Mutating a nanobody against the MarR repressor from Faecalicoccus

Target, the multiple antibiotic resistance operon transcription repressor MarR: MENRNAKILIGLSRNVHALHRQTAQLLLKHHITLSQFGVLEVLYSKGDLRIGEVQDKILSSTGTMPTILKNLERRQYIQKMVDPQDKRATKLHLLDKGKDLVEKVLPENLKQIEQYCSHLSEDEKEELIHLLKKLGGK

Starting nanobody: QVQLQESGGGLVQPGGSLRLSCAASGSITKSAIVGWYRQAPGKQREPVAISKPGGSINYAEPVKGRFTISRDNAQNKVYLQMNSLKPEDTAVYYCWLLRLWLDEESWGQGTQVTVSS

Backbone model:
Amino acid sequence: MENRNAKILIGLSRNVHALHRQTAQLLLKHHITLSQFGVLEVLYSKGDLRIGEVQDKILSSTGTMPTILKNLERRQYIQKMVDPQDKRATKLHLLDKGKDLVEKVLPENLKQIEQYCSHLSEDEKEELIHLLKKLGGK
Amino acid sequence: QVQLQESGGGLVQPGGSLRLSCAASGSITKSAIVGWYRQAPGKQREPVAISKPGGSINYAEPVKGRFTISRDNAQNKVYLQMNSLKPEDTAVYYCWLLRLWLDEESWGQGTQVTVSS
């Protein structure tokens, strides 16, 4: 007796892992992790933010925030600052090196995702998106 | 979350032109995927023109050569120039924004475009 529910779980797991591996390989060329890139992209898109605000906005994170920020600061992608409105708070600022990296990597990342999905017709992509929303209760 | 507001829709004769504008409440950076969708009566919402990070643009086949998407990041605006309009372009047009890594997807309220003689 075949368990379709388990097959759904396996299928989702395999595809998520494959996409994450592909993205990590792209980011490895730039010597950054998925979590590090997430921080850079948030600051690029939203401007200077407190550490907690960055943590709240990251879609995917596999490391601790202190370790991620230490690495990015050491490599001069970001700068920590005292929040001018609250000296007890730390704000993060994206430096030009970090901005340049986001602008270079995002188009490549999007192209890889498009290639990954290219086995599906446009109708199949729409149906998959619909089914995924339905599965998650949306 | 970014709020999007369309304007510039209206009634136009076949062969005419319209320029749609979309104002964003926050920064539209080069990292955002932005675009226009449309929904004709009785049909599903469909993509019309998508502008991606890196400058790549995709147009739906029925609008290629007639429509042009552009963005003004300094003013946080996205535009759709629609030329050589046909009755089949009649639809509600929606501004759309996606930021993949931020799980942020935003839709405007829509603006009606009607092409009829």

The site was almost entirely helical. One part of the target ran from L34 to K46, with T23, K57 and the loop residue L59 nearby, and another ran from V102 to E114. At the start, the nanobody's CDR1 lay mainly against target Y44 and S45, CDR2 met L106, L110 and E114, and CDR3 reached both parts.

Every structure and every statement about binding here comes from computational prediction, with nothing measured. Both chains are numbered sequentially, without an antibody numbering scheme. Mutations are always in the nanobody, and each step was compared with the template, meaning the best design up to that point.

1. S31->R/K52->R. In CDR1, S31 had hydrogen-bonded to target E41 and S45 and touched Y44, while K52 in CDR2 lay on L110 and formed a salt bridge with E114. Predicted binding was greatly reduced, and no reliable complex emerged. Since the second mutation kept its charge, crowding by arginine at 31 is a reasonable suspect, though neither was tested alone.

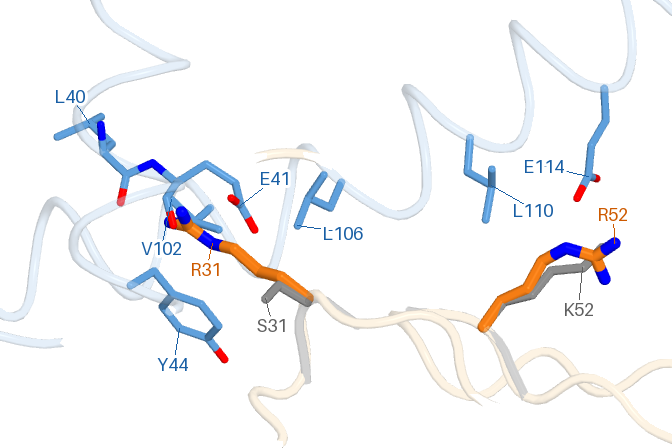
S31->R/K52->R laid onto the template's pose near target E41, Y44, L110 and E114, with old side chains gray, new ones orange and target residues blue. These views use one predicted model apiece and draw its polar contacts as dashes; some don't hold up in repeat predictions, and the text doesn't count them.

2. S31->M/L100->Y. The serine had those same contacts with target E41, Y44 and S45, and L100 in CDR3 rested on I113. The pair was computed to be favorable and became the template. M31 traded the hydrogen bonds for packing against target Y44, E103, L106 and P107, while Y100 kept I113, added L110 and hydrogen-bonded to N109. Both probably covered this largely nonpolar surface more fully, although the credit cannot be divided.

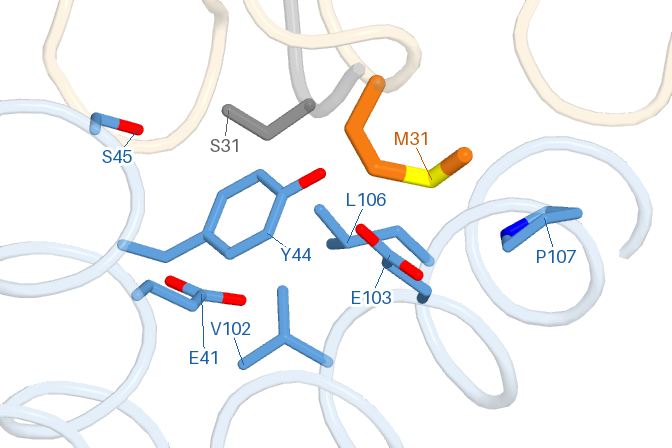
S31->M among target E41, Y44, S45, E103, L106 and P107.

3. R99->T/Y100->P/E105->D. All three were in CDR3: R99 had bonded to the backbone of target S45, Y100 engaged N109, L110 and I113, and E105 only grazed K133. The calculation strongly disfavored this variant and could not place it with confidence. Proline restricts the backbone and lacks tyrosine's hydroxyl, so it may have both distorted the loop and removed an anchor.

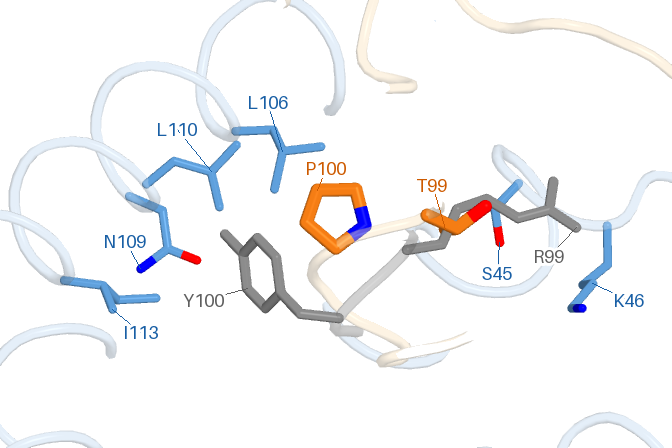
Y100->P and R99->T beside target S45, K46, N109, L110 and I113.

4. T29->G/M31->W. In CDR1, T29 had leaned on target Y44, and M31 spanned Y44, E103, L106 and P107. Predicted affinity decreased sharply, with no dependable binding mode. A rigid indole may not fit where flexible methionine did, and glycine could have loosened the loop.

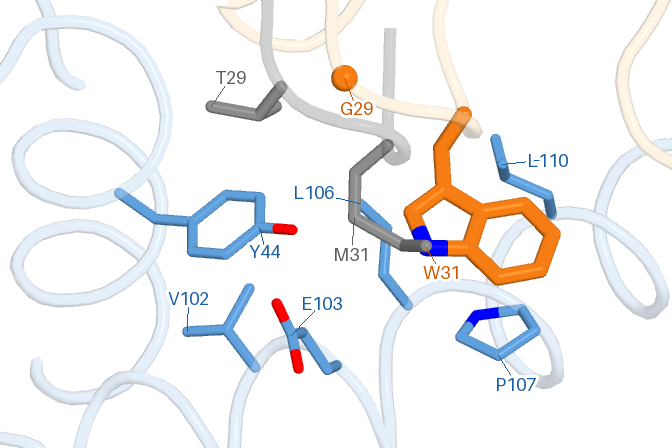
M31->W and T29->G near target Y44, E103, L106 and P107.

5. T29->N/L102->Y. T29 had touched target Y44, and L102 in CDR3 sat on V42 and S45. Predicted binding improved, so both mutations were carried forward. N29 added a hydrogen bond to the backbone of target Y44, and Y102 spread across E41, V42, S45, K46 and K57. Nanobody W101 also picked up target T23, L34 and F37, while losing L106 and a bond to S45. The new backbone bond, the wider packing or both could account for the gain.

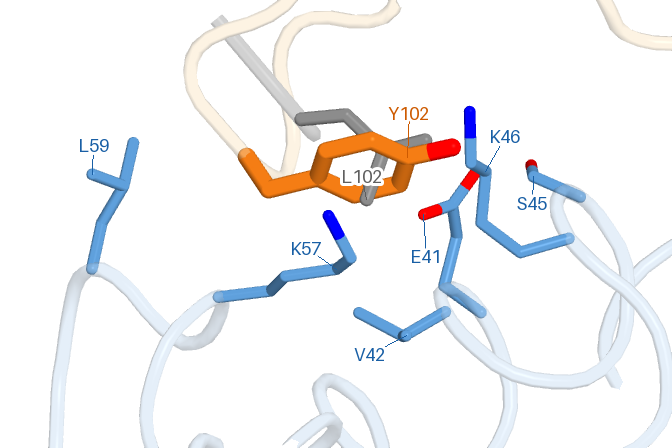
L102->Y against target E41, V42, S45, K46 and K57.

6. P53->M/G54->I/D103->I. In CDR2, P53 had packed against target P107 and L110, and G54 skimmed P107; D103 in CDR3 hardly reached L59. The result was far inferior by the score. M53 added target L106 and I54 packed on P107, but I103 found no lasting partner and nanobody W101 lost its bond to target N109. Extra nonpolar contact was evidently not enough, perhaps because proline and glycine had shaped the CDR2 turn.

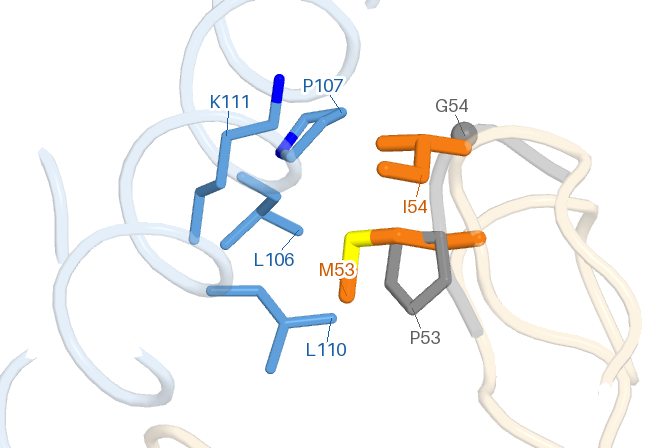
P53->M and G54->I facing target L106, P107 and L110.

7. M31->R/R99->S/Y102->Q. M31 had occupied the target's Y44, L106 and P107 patch, R99 bonded to S45, and Y102 covered the surface around V42. This combination was computed to be highly unfavorable and gave no trustworthy complex. As in step 1, position 31 carried a charge toward a mostly nonpolar patch, but two other contacts were disturbed as well.

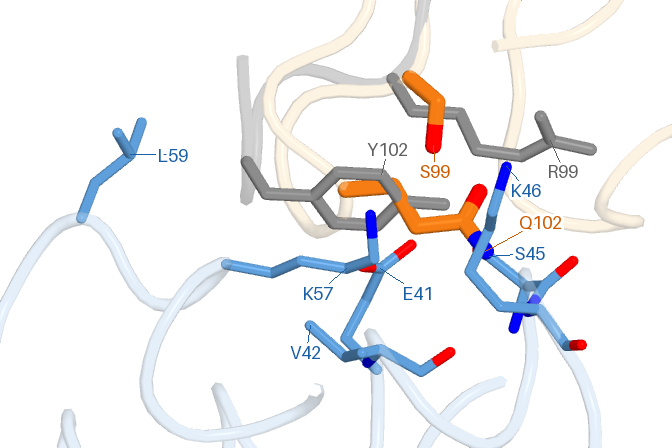
Y102->Q and R99->S laid onto the template's pose near target E41, V42, S45 and K46.

8. N29->I/Y100->H. N29 had bonded to the backbone of target Y44, and Y100 bonded to N109 and touched I113. Predicted affinity decreased. I29 made no steady contact, although its neighbor I28 moved onto target Y44 and S45. H100 kept the N109 bond but shifted from I113 to L106 and L110, and nanobody W101 lost its own bond to N109. These rearrangements apparently did not replace what was given up.

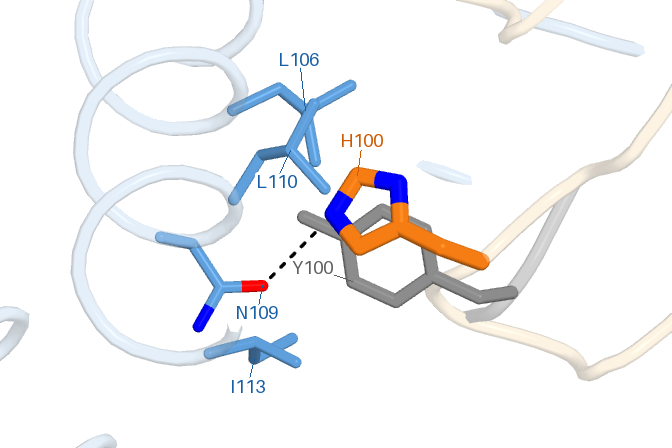
Y100->H among target L106, N109, L110 and I113.

9. N29->Y/Y102->H. N29 had held target Y44, while Y102 reached from E41 and V42 to S45, K46 and K57. The calculation disfavored the pair. Y29 packed on target Y44 and S45, bonding to the backbone of S45 instead. H102 bonded to E41 but packed only there and on V42, so the new hydrogen bond may have been poor compensation for a narrower footprint.

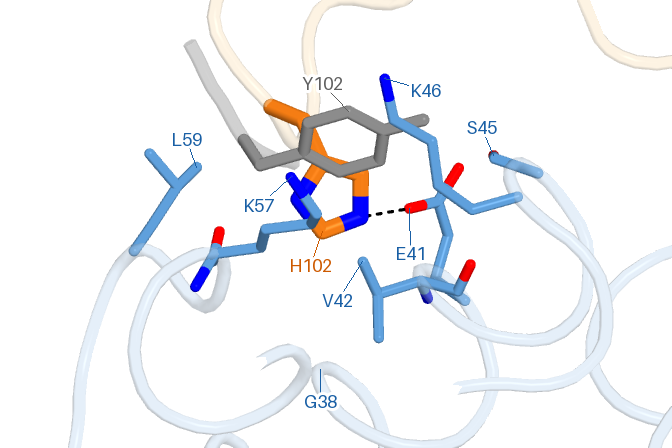
Y102->H near target E41, V42, S45, K46 and K57.

10. G54->T/Y100->N/Y102->I. G54 had been at the fringe of target P107, Y100 lay on N109 and I113, and Y102 on the V42 surface. Predicted binding was much reduced, and the nanobody's position became uncertain. Removing two rings probably cost packing on both sides of CDR3, and threonine may have strained the CDR2 turn.

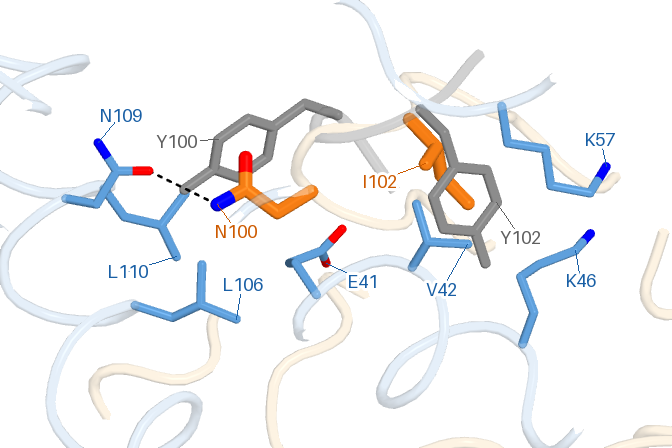
Y100->N and Y102->I near target E41, V42, K46, N109 and L110.

11. M31->W/P53->R/G54->D. The three original residues had clustered around target P107, with M31 also on Y44 and L106, and P53 on L110. By the score, the variant was greatly inferior, and no convincing pose was found. Added bulk and two charges plausibly clashed with this nonpolar stretch of helix.

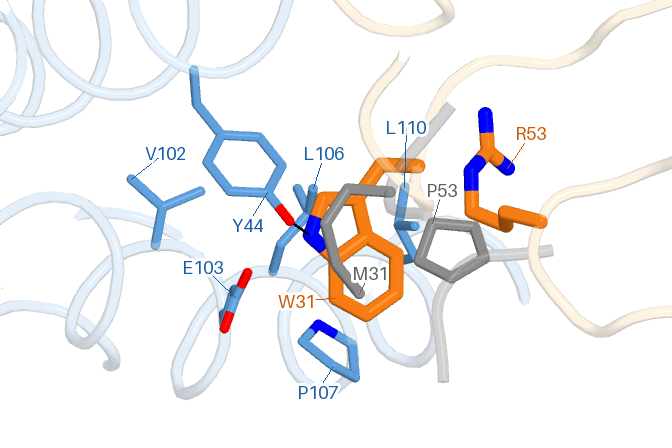
M31->W and P53->R around target Y44, L106, P107 and L110.

12. K52->M/E105->Q. K52 had paired with target E114 and lain across L110, whereas E105 made only a glancing contact with K133. A large decrease in predicted affinity followed, without a reliable complex. Methionine can imitate lysine's hydrocarbon stem but not its charge, which makes the lost salt bridge the likelier cause, though this was not isolated.

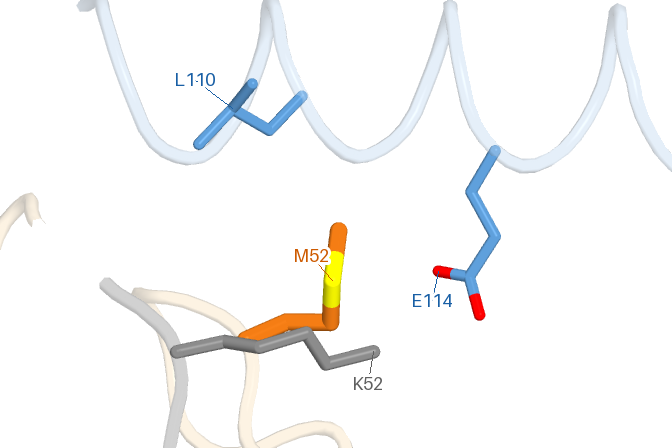
K52->M beside target L110 and E114.

13. M31->W/P53->W/Y102->E. M31 and P53 had shared target P107, and Y102 packed against E41, V42 and their neighbors. The calculation strongly disfavored the set and left its placement unresolved. Two tryptophans probably overcrowded one patch, and the new glutamate may have been repelled by target E41.

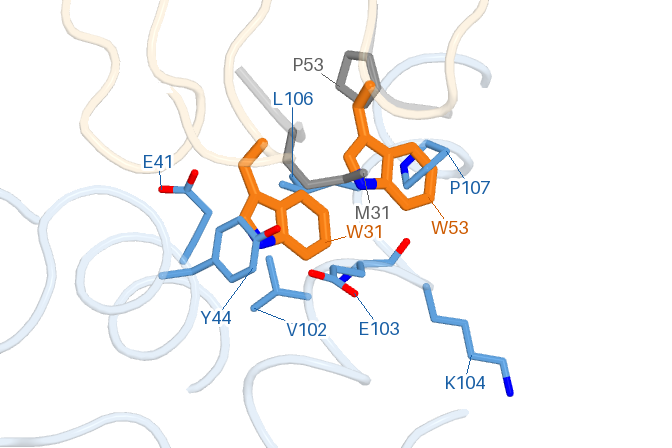
M31->W and P53->W laid onto the template's pose near target Y44, E103, L106 and P107.

14. N29->S/K30->R/Y100->L. N29 had bonded to the backbone of target Y44, K30 formed a salt bridge with E103, and Y100 bonded to N109. Predicted binding was greatly reduced. S29 touched target Y44 and S45, R30 kept the salt bridge and bonded to Y44, and L100 lay on L110 and I113. The hydrogen bonds from positions 29 and 100 were gone, but the contacts do not fully explain so large a drop.

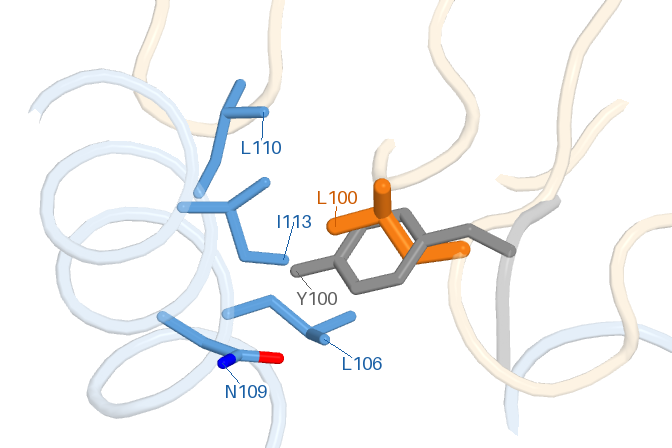
Y100->L among target L106, N109, L110 and I113.

15. N29->G/Y100->L/Y102->S. These residues had engaged target Y44, the N109 and I113 pair, and the V42 surface, respectively. The variant was inferior by the score. G29 lost steady contact, L100 kept only target I113, and S102 merely brushed its former partners. Smaller side chains probably left too little of the target covered.

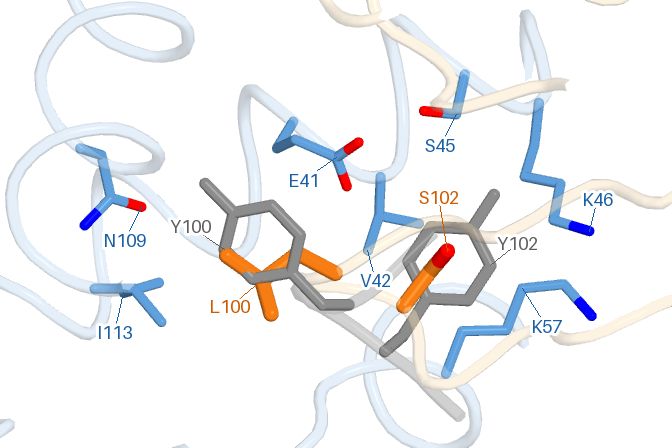
Y102->S and Y100->L near target E41, V42, K46, N109 and I113.

16. N58->D/Y102->L/D103->K. N58 in CDR2 had no regular partner, Y102 covered target E41, V42, S45, K46 and K57, and D103 scarcely met L59. Predicted affinity increased, and this became the template. L102 retained target V42, S45 and K46, K103 packed against L59, and nanobody R99 regained its bond to the S45 backbone. Lysine's long stem may suit L59, and tyrosine at 102 was evidently dispensable here. D58 sat near the like-charged target E114, so its contacts offer no explanation for the gain.

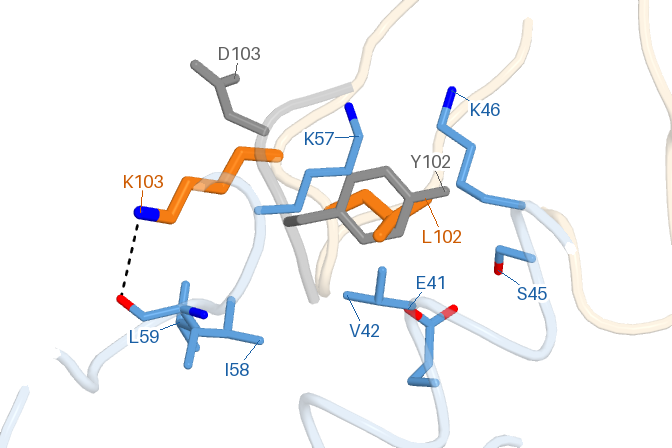
Y102->L and D103->K against target V42, S45, K46 and L59.

17. I33->F/E104->K. I33 in CDR1 had rested on target L110, and E104 in CDR3 formed a salt bridge with K46. The pair was computed to be very unfavorable. F33 still touched L110, but K104 had no stable partner, and nanobody K52 and P53 lost packing on target L110 and P107, respectively. The charge reversal removed the salt bridge, and the larger ring may have pushed CDR2 aside.

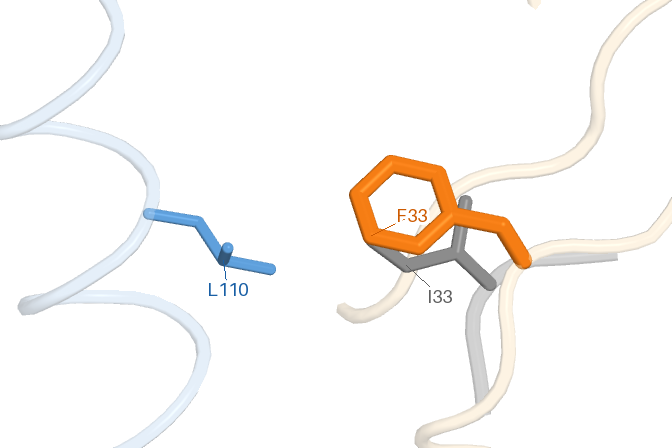
I33->F next to target L110.

18. G54->I/W101->N. G54 had lightly touched target P107, while W101 in CDR3 nestled against T23, L34, F37, G38 and E41 and bonded to N109. Predicted binding fell steeply. N101 bonded to target E41 and touched L106 but left the other partners behind; I54 met P107 as nanobody P53 lost it. Vacating the tryptophan's pocket was probably costly, although I54 had also appeared in the poor result of step 6.

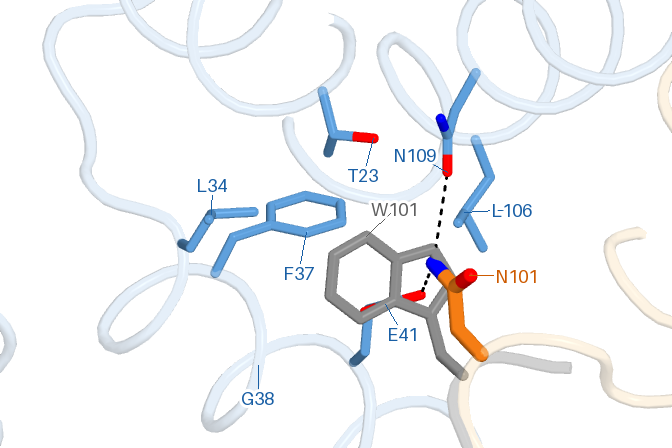
W101->N among target T23, L34, F37, G38, E41 and N109.

The best design overall came from step 16. It carried T29->N/S31->M/N58->D/L100->Y/D103->K, with position 102 back at leucine. Its interface was predicted with confidence, and it was far superior to the start by the score.

Final nanobody: QVQLQESGGGLVQPGGSLRLSCAASGSINKMAIVGWYRQAPGKQREPVAISKPGGSIDYAEPVKGRFTISRDNAQNKVYLQMNSLKPEDTAVYYCWLLRYWLKEESWGQGTQVTVSS

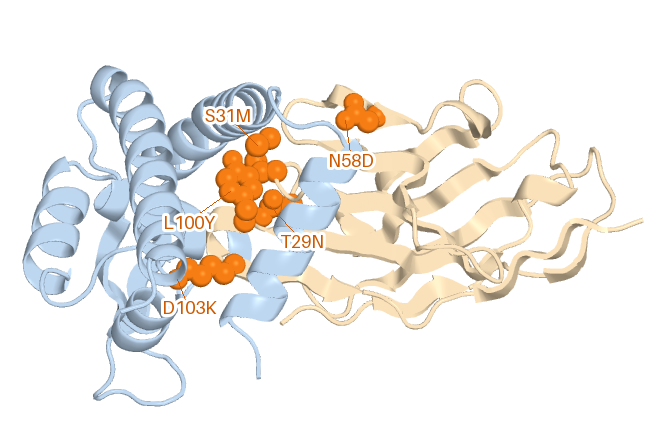
The whole final complex, with the target pale blue, the nanobody pale orange and side chains that differ from the start as orange spheres.

Mutations always came in groups, so preferences at single positions are inferences. In CDR3, the predictions favored tryptophan at 101 for the target's T23, L34 and F37 pocket, tyrosine at 100 for N109 and I113, and leucine or tyrosine at 102 over V42. They also favored R99 against target S45 and the long K103 beside L59. In CDR1, the preference was for asparagine at 29 on target Y44, flexible methionine at 31 reaching L106 and P107, and compact I33 on L110. Three salt bridges completed the modelled interface, from nanobody K30, K52 and E104 to target E103, E114 and K46, respectively.

The predictions argued against arginine or tryptophan at 31, replacing the P53 and G54 turn, removing the charge at 52 or reversing it at 104, and putting small or polar side chains in place of the large ones at 100 to 102. They favored close nonpolar packing that preserved the loop shapes and the surrounding charge pairs.